Engineer: The target is YgiN, a putative quinol monooxygenase from Pseudomonadota, and the binder is a nanobody.

Target sequence: MIHVVAIITTEAGKRAEVLEAFAKIVPLVHAESGCIEYQPVTDADGAGSNQTPLGPDTFIVAEKWASMDELKAHSASDHMAEYARTVKGLIAGRKVHILN

Starting nanobody: EVQLVESGGGVVQPGRSLRLSCAASGFTFDNYVDHWVRQAPGKGLEWIGNIRKDGTTGYNPSLKSLVTISRDDSTNTLYLQMNSLRAEDTAIYYCARVEIDPSDPRKLKISWGKGTLVTVSS

This is the structural model for those sequences.
Amino acid sequence: MIHVVAIITTEAGKRAEVLEAFAKIVPLVHAESGCIEYQPVTDADGAGSNQTPLGPDTFIVAEKWASMDELKAHSASDHMAEYARTVKGLIAGRKVHILN
Amino acid sequence: EVQLVESGGGVVQPGRSLRLSCAASGFTFDNYVDHWVRQAPGKGLEWIGNIRKDGTTGYNPSLKSLVTISRDDSTNTLYLQMNSLRAEDTAIYYCARVEIDPSDPRKLKISWGKGTLVTVSS
């Protein structure tokens, strides 16, 4: 079981546009071998003082993969390459944590 | 080429249940995964869940207790059952089919329906 936390910061005001592009590839990712969880998430309402906010220009992709090899195949997929082209210039930063 | 047509949307009172349908027609590869996705007003697309060729389902953890996906292979029709509907479930609901090319598993093709509107309002 590989857990991934991908922290994506967009250019100011671009999060909705990036999330729209991202959401179109989500069904493709869920069809990949080894995909167990793949979900973009943003700040929840109602969490109170326990929450450290991501802010309006950040979202997280919460992922689970059955193996490292399947995660690597995901990163090399055509639909991830197409997504990257679509959002080029809209991403200010990306931090990826690969955990187990 | 597969075509997908959603139906069953409309206005429904909070607390009620609703079943959406997605009729698939045309040519499709044998290996595919069918999905439901929704878009609330002013929000991004939200993946609801899928059903694989063998009938295995997967769900968005936030929606898992509220929805059930099924498919009738004899009519090539995908269903989304939604229970205990709330105003926040108001959205355009889309079905999608991801076909997996039998010659190259990296070749995935997605087809989308045009969506059906569900409005949860009293």
């Amino acid at each position: 079981m590989i857990h991934v936390v991908a922290i994506i910061t967009t250019e100011a005001g671009k999060r909705a546009e990036v999330l729209e592009a991202f959401a179109k590839i989500v069904p493709l990712v869920h069809a990949e071998s080894g995909c167990i969880e793949y979900q973009p998430v943003t700040d929840a309402d109602g969490a109170g003082s326990n929450q450290t906010p991501l802010g309006p220009d950040t979202f997280i992709v919460a992922e689970k993969w059955a193996s490292m090899d399947e995660l690597k195949a995901h990163s090399a997929s055509d639909h991830m390459a197409e997504y990257a082209r679509t959002v080029k210039g809209l991403i200010a930063g990306r931090k990826v944590h690969i955990l187990n | 080429e597969v075509q997908l047509v959603e139906s069953g949307g409309g206005v429904v009172q909070p607390g009620r249940s609703l079943r959406l349908s997605c009729a698939a027609s045309g040519f499709t590869f044998d290996n595919y995964v069918d999905h439901w996705v929704r878009q609330a007003p002013g929000k991004g697309l939200e993946w609801i869940g899928n059903i694989r060729k063998d009938g295995t389902t997967g769900y968005n953890p936030s929606l898992k207790s509220l929805v059930t996906i099924s498919r009738d292979d004899s009519t090539n029709t995908l269903y989304l059952q939604m229970n205990s509907l709330r105003a926040e479930d108001t959205a355009i609901y889309y079905c999608a089919r991801v076909e997996i090319d039998p010659s190259d598993p990296r070749k995935l093709k997605i087809s989308w329906g045009k969506g059906t509107l569900v409005t949860v309002s009293s």

Where is the site?

Analyst: It centres on the target helix running from A23 to A31, with a second patch around H79. Numbering is sequential along each chain, with no antibody scheme. All structures and binding effects here are computed rather than measured, with a model scoring each interface.

Engineer: Step one is H35->Y in the nanobody's CDR1. The histidine rests on target P27 and hydrogen-bonds to its backbone. What happens?

Analyst: Predicted binding is weaker, so the starting design remains the current lead. Tyrosine keeps both interactions, touches target H30 and bonds to the backbone of A31. Those contacts don't explain the loss, though the larger ring may fit less comfortably.

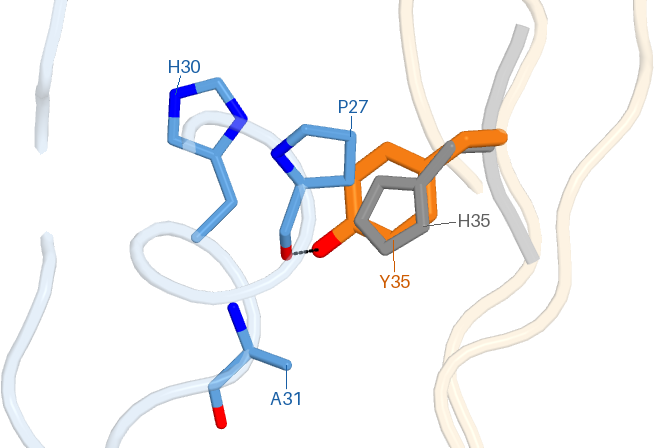
H35->Y, with the old side chain in gray, the new one in orange, and target P27, H30 and A31 in blue. Each close-up shows one of several predicted models, with close polar atoms joined by dashes; the text counts only contacts that most of the models share.

Engineer: What about R106->F in CDR3, where arginine grazes target D78?

Analyst: The score is essentially unchanged, and arginine stays. Phenylalanine finds no lasting contact, so the original touch probably contributes little in this design.

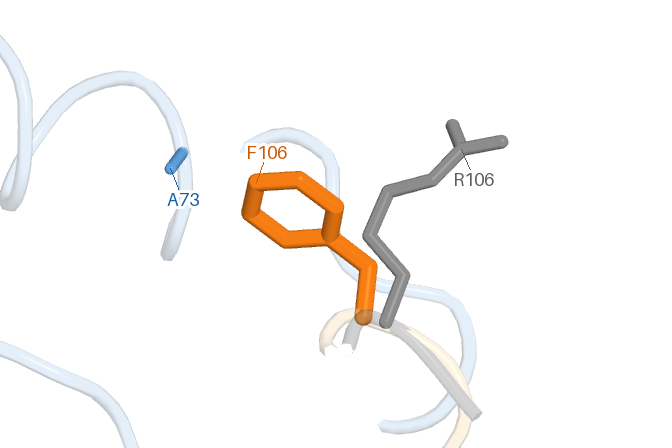
R106->F, shown with target A73.

Engineer: V98->S changes a CDR3 valine that sits against target P27, L28 and A31. How does it fare?

Analyst: It is inferior by the score and is dropped. Serine only brushes L28 and A31, suggesting that a small polar group cannot replace valine's fit on this nonpolar patch.

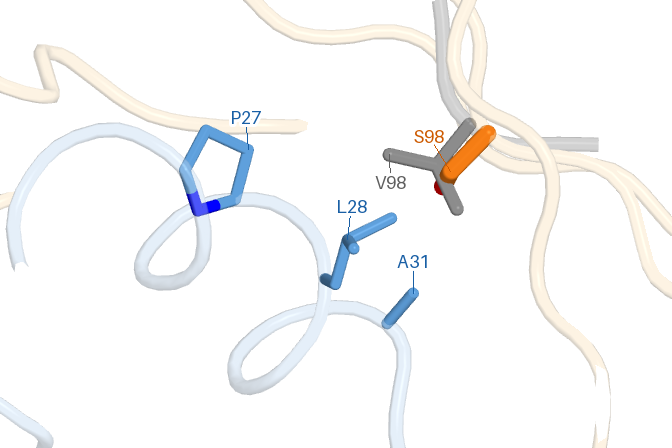
V98->S beside target P27, L28 and A31.

Engineer: And R52->T in CDR2? The arginine hydrogen-bonds to the backbone of target H30.

Analyst: Predicted binding is far weaker, so R52 stays. The variant cannot be placed reliably, leaving its contacts unknown. Threonine may be too short to reach that backbone.

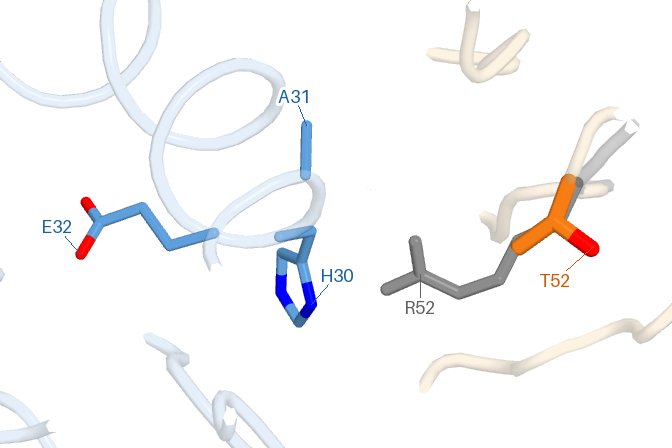
R52->T laid onto the earlier design's pose, with target H30, A31 and E32.

Engineer: The next step combines N50->R in CDR2 with I100->V and I110->Y in CDR3. N50 lightly touches target H30, I100 skims A31, and I110 lies against P27 and L28.

Analyst: The combination is inferior by the score and is set aside. R50 packs against and bonds to target H30 and reaches the C35 backbone, while binder R52 gains a bond to the E32 backbone. However, V100 has no steady contact, and Y110 keeps only L28. Lost packing may outweigh the new bonds, but no mutation can be blamed individually.

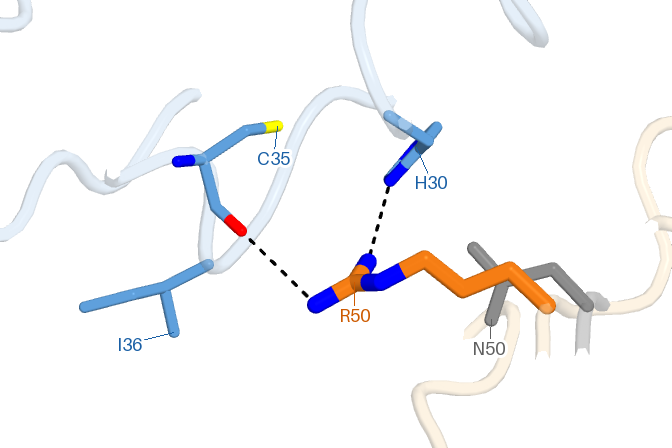
N50->R with target H30, C35 and I36.

Engineer: L108->A shortens a CDR3 leucine that presses on target L28 and H79. What follows?

Analyst: Predicted binding is stronger, and this becomes the current lead. Alanine only grazes L28, but binder R106 gains a backbone-to-backbone hydrogen bond with target D78. Removing bulk plausibly lets the loop settle against the second patch.

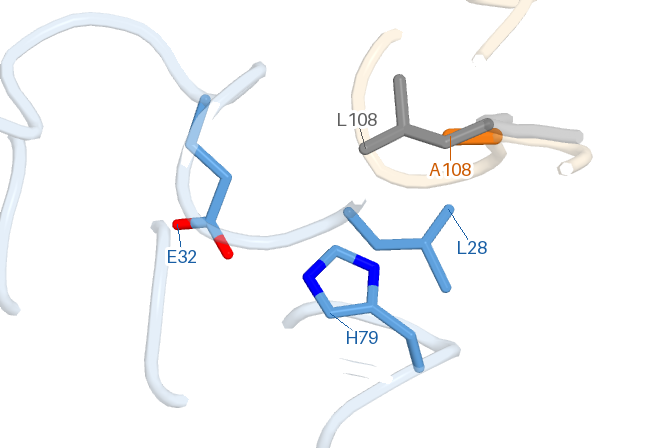
L108->A near target L28, E32 and H79.

Engineer: Now take F29->S in CDR1 with S103->A and K109->I in CDR3. Neither F29 nor S103 has a steady target contact, and K109 just reaches target L28.

Analyst: This set is superior by the score, and all three mutations carry forward. S29 and A103 still make no lasting contact, I109 brushes L28, and binder N60 loses a hydrogen bond to target Q39. The contacts don't account for the gain.

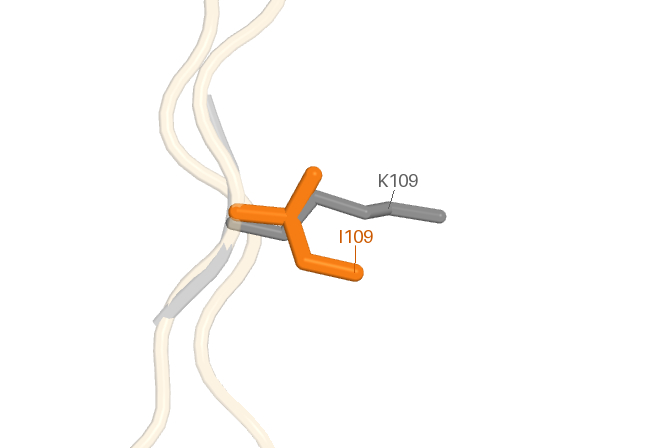
K109->I, with no target residue close enough to draw.

Engineer: What of N50->S, I100->N and K107->V together? In the current lead, N50 bonds to the backbone of target H30, while I100 and K107 in CDR3 skim A31 and D78, respectively.

Analyst: Predicted binding is much weaker, and none is kept. No dependable pose emerges. Losing the N50 bond could matter, but this step cannot separate the three effects.

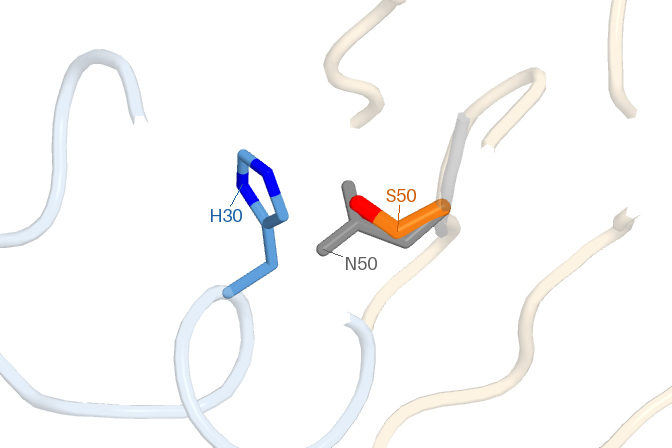
N50->S overlaid on the earlier design's pose, with target H30.

Engineer: V98->W replaces the valine lying on target P27, L28 and A31. How does that compare?

Analyst: It is far inferior by the score, so valine remains. The placement is uncertain, but tryptophan is probably too large for the space. Taken with serine, it suggests a need for a compact nonpolar side chain.

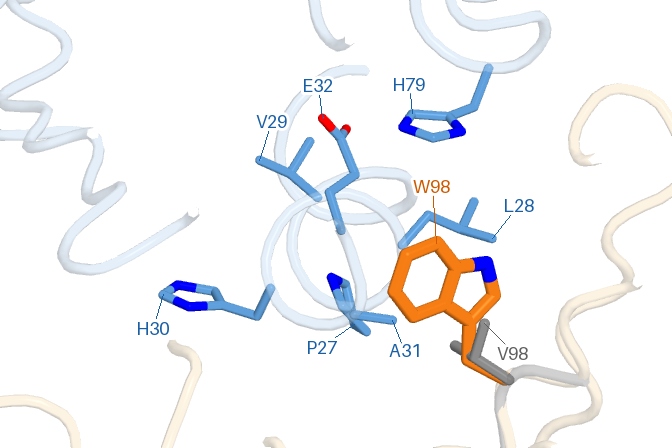
V98->W laid onto the earlier design's pose, with target P27 through E32 and H79.

Engineer: Next come H35->Y, R106->I and I110->W. H35 bonds to the target's P27 backbone and contacts P27 and H30. R106 now lies along A76 and S77, besides its backbone bond to D78, and I110 covers P27 and L28.

Analyst: Together they make predicted binding far weaker, and the current lead stands. There is no trustworthy pose to inspect. Two larger rings might crowd the helix, although only H35->Y has a result of its own.

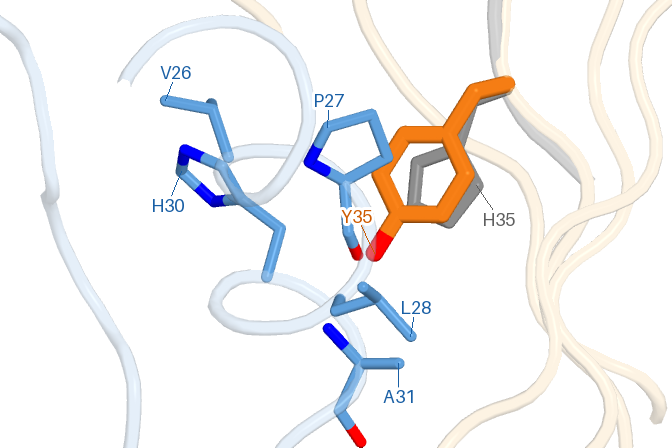
H35->Y overlaid on the earlier design's pose, with target V26, P27, L28, H30 and A31.

Engineer: And H35->F alone, replacing that same backbone bond and packing on target P27 and H30?

Analyst: By the score it is far inferior, so histidine stays. Phenylalanine touches P27, H30 and A31, and binder I100 settles on A31, but the new ring cannot donate a hydrogen bond. Binder N50 and R52 also lose their bonds to the H30 and A31 backbones, and W47 leaves P27. Since tyrosine bonds here yet also falls short, histidine's size and polarity probably both matter.

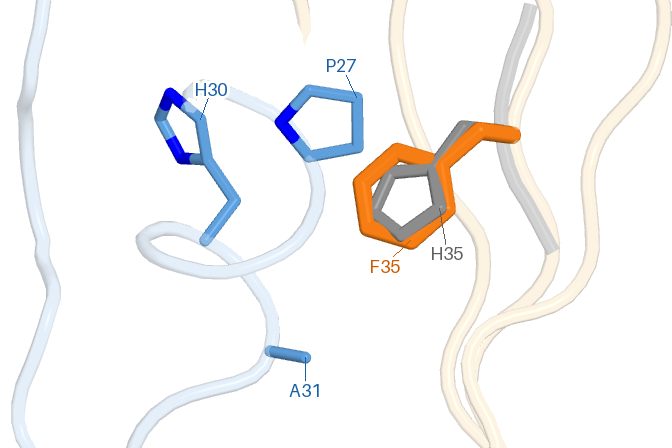
H35->F beside target P27, H30 and A31.

Engineer: A108->S adds a hydroxyl to the alanine that grazes target L28. What is the effect?

Analyst: Stronger predicted binding makes this the current lead. Serine lightly touches both L28 and H79. It stays small, and its hydroxyl may suit the polar histidine nearby.

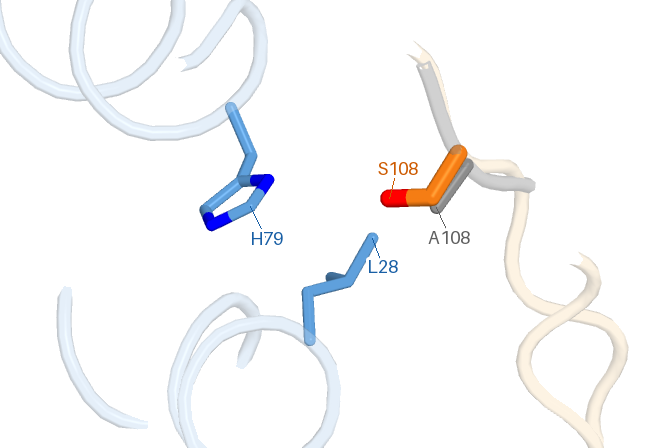
A108->S with target L28 and H79.

Engineer: What does S108->L do, given serine's light contact with target L28 and H79?

Analyst: Predicted binding becomes much weaker, and serine is retained. Leucine packs against both residues, but the backbone bond between binder R106 and target D78 disappears. This mirrors the alanine step and supports the idea that bulk here holds the loop away.

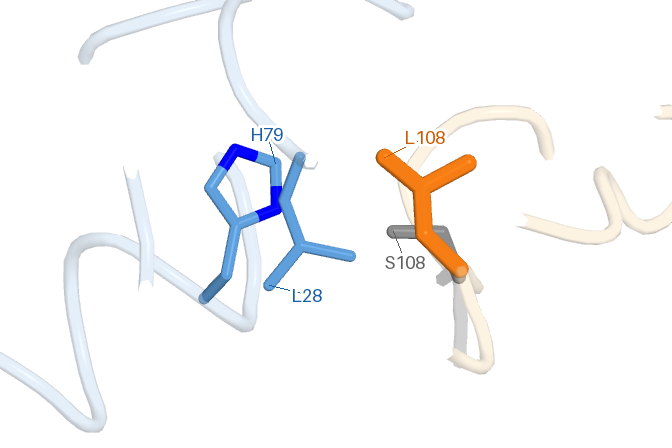
S108->L with target L28 and H79.

Engineer: How about I109->K? The isoleucine currently has no persistent target contact.

Analyst: The two are comparable by the score, and isoleucine stays. Lysine brushes target L28, while binder R106 loses its packing on S77. Position 109 seems tolerant, which casts doubt on it as the source of the earlier three-mutation gain.

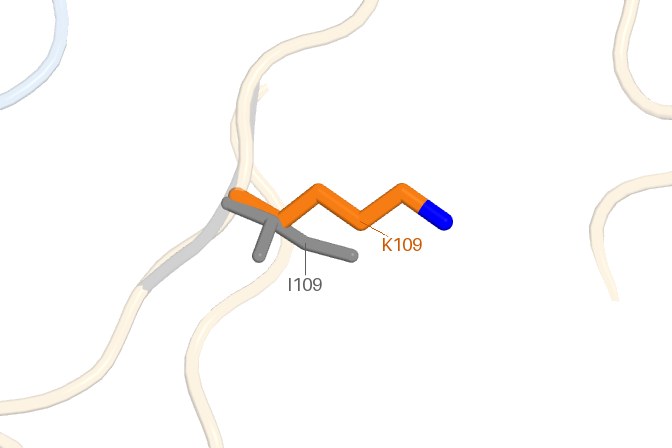
I109->K, with no target residue near enough to show.

Engineer: G58->K changes a CDR2 glycine that has no steady contact with the target. What is the result?

Analyst: It is superior by the score and becomes the current lead. Lysine lies against target H30, hydrogen-bonds to its side chain, and bonds to the backbones of H30 and C35. Binder H35 loses its H30 packing, and R52 loses a bond to the E32 backbone. The long, positive side chain probably more than compensates by reaching carbonyl oxygens around the helix end.

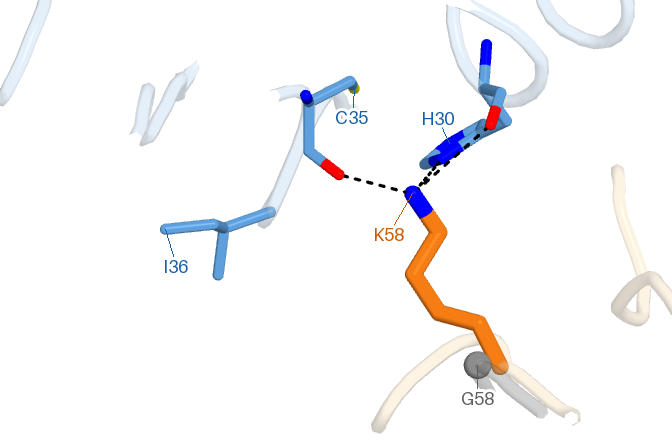
G58->K with target H30, C35 and I36.

Engineer: I110->V trims the CDR3 isoleucine resting on target P27 and L28. How does it do?

Analyst: Predicted binding is weaker, so isoleucine is kept. Valine holds L28 but loses P27, as does binder W47. Binder H35 regains target H30 and W112 regains K24, apparently without making up the difference. Isoleucine's shape seems suited to spanning P27 and L28, which tyrosine also fails to do in its combined step.

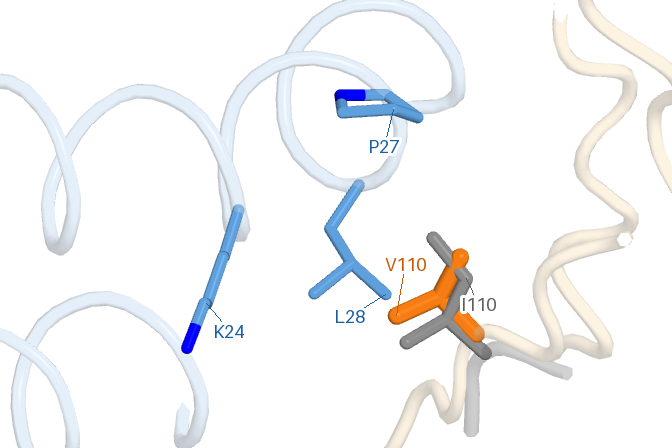
I110->V near target K24, P27 and L28.

Engineer: Which design is best overall?

Analyst: The one carrying F29->S, G58->K, S103->A, L108->S and K109->I. Its predicted binding is far stronger than the start's, and its interface is modelled with confidence. In that structure, binder S108 hydrogen-bonds to target H79.

Final nanobody: EVQLVESGGGVVQPGRSLRLSCAASGFTSDNYVDHWVRQAPGKGLEWIGNIRKDGTTKYNPSLKSLVTISRDDSTNTLYLQMNSLRAEDTAIYYCARVEIDPADPRKSIISWGKGTLVTVSS

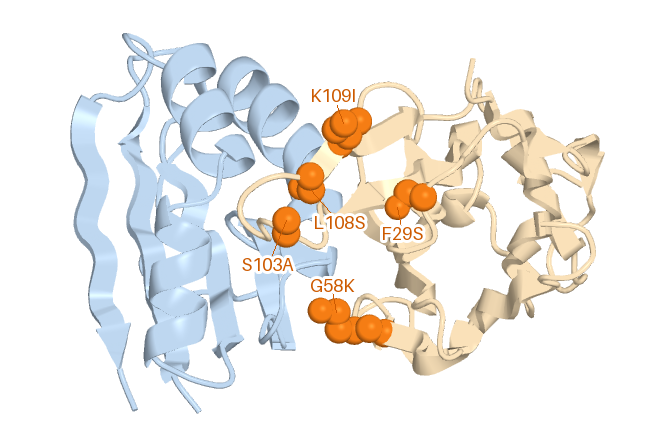
The whole final complex, with the target in pale blue, the binder in pale orange, and side chains that differ from the start as orange spheres.

Engineer: So what does this target want from a binder?

Analyst: The predictions favor closely fitted nonpolar side chains over target P27, L28 and A31, notably valine at binder position 98 and isoleucine at 110. Binder V33 and framework residues L45, W47 and W112 also cover the helix, though no step varies them.

They also favor hydrogen-bond donors facing the target backbone: histidine at 35 for P27, and N50, R52 and K58 around H30, with less direct evidence for N50. At 108 they prefer a small residue, serine above alanine, which appears to let the backbone of binder R106 meet target D78.

They disfavor leucine at 108, tyrosine or phenylalanine at 35, serine or tryptophan at 98, and shortening R52 or I110. Extra packing is a poor predicted trade here when it costs a hydrogen bond to the target backbone.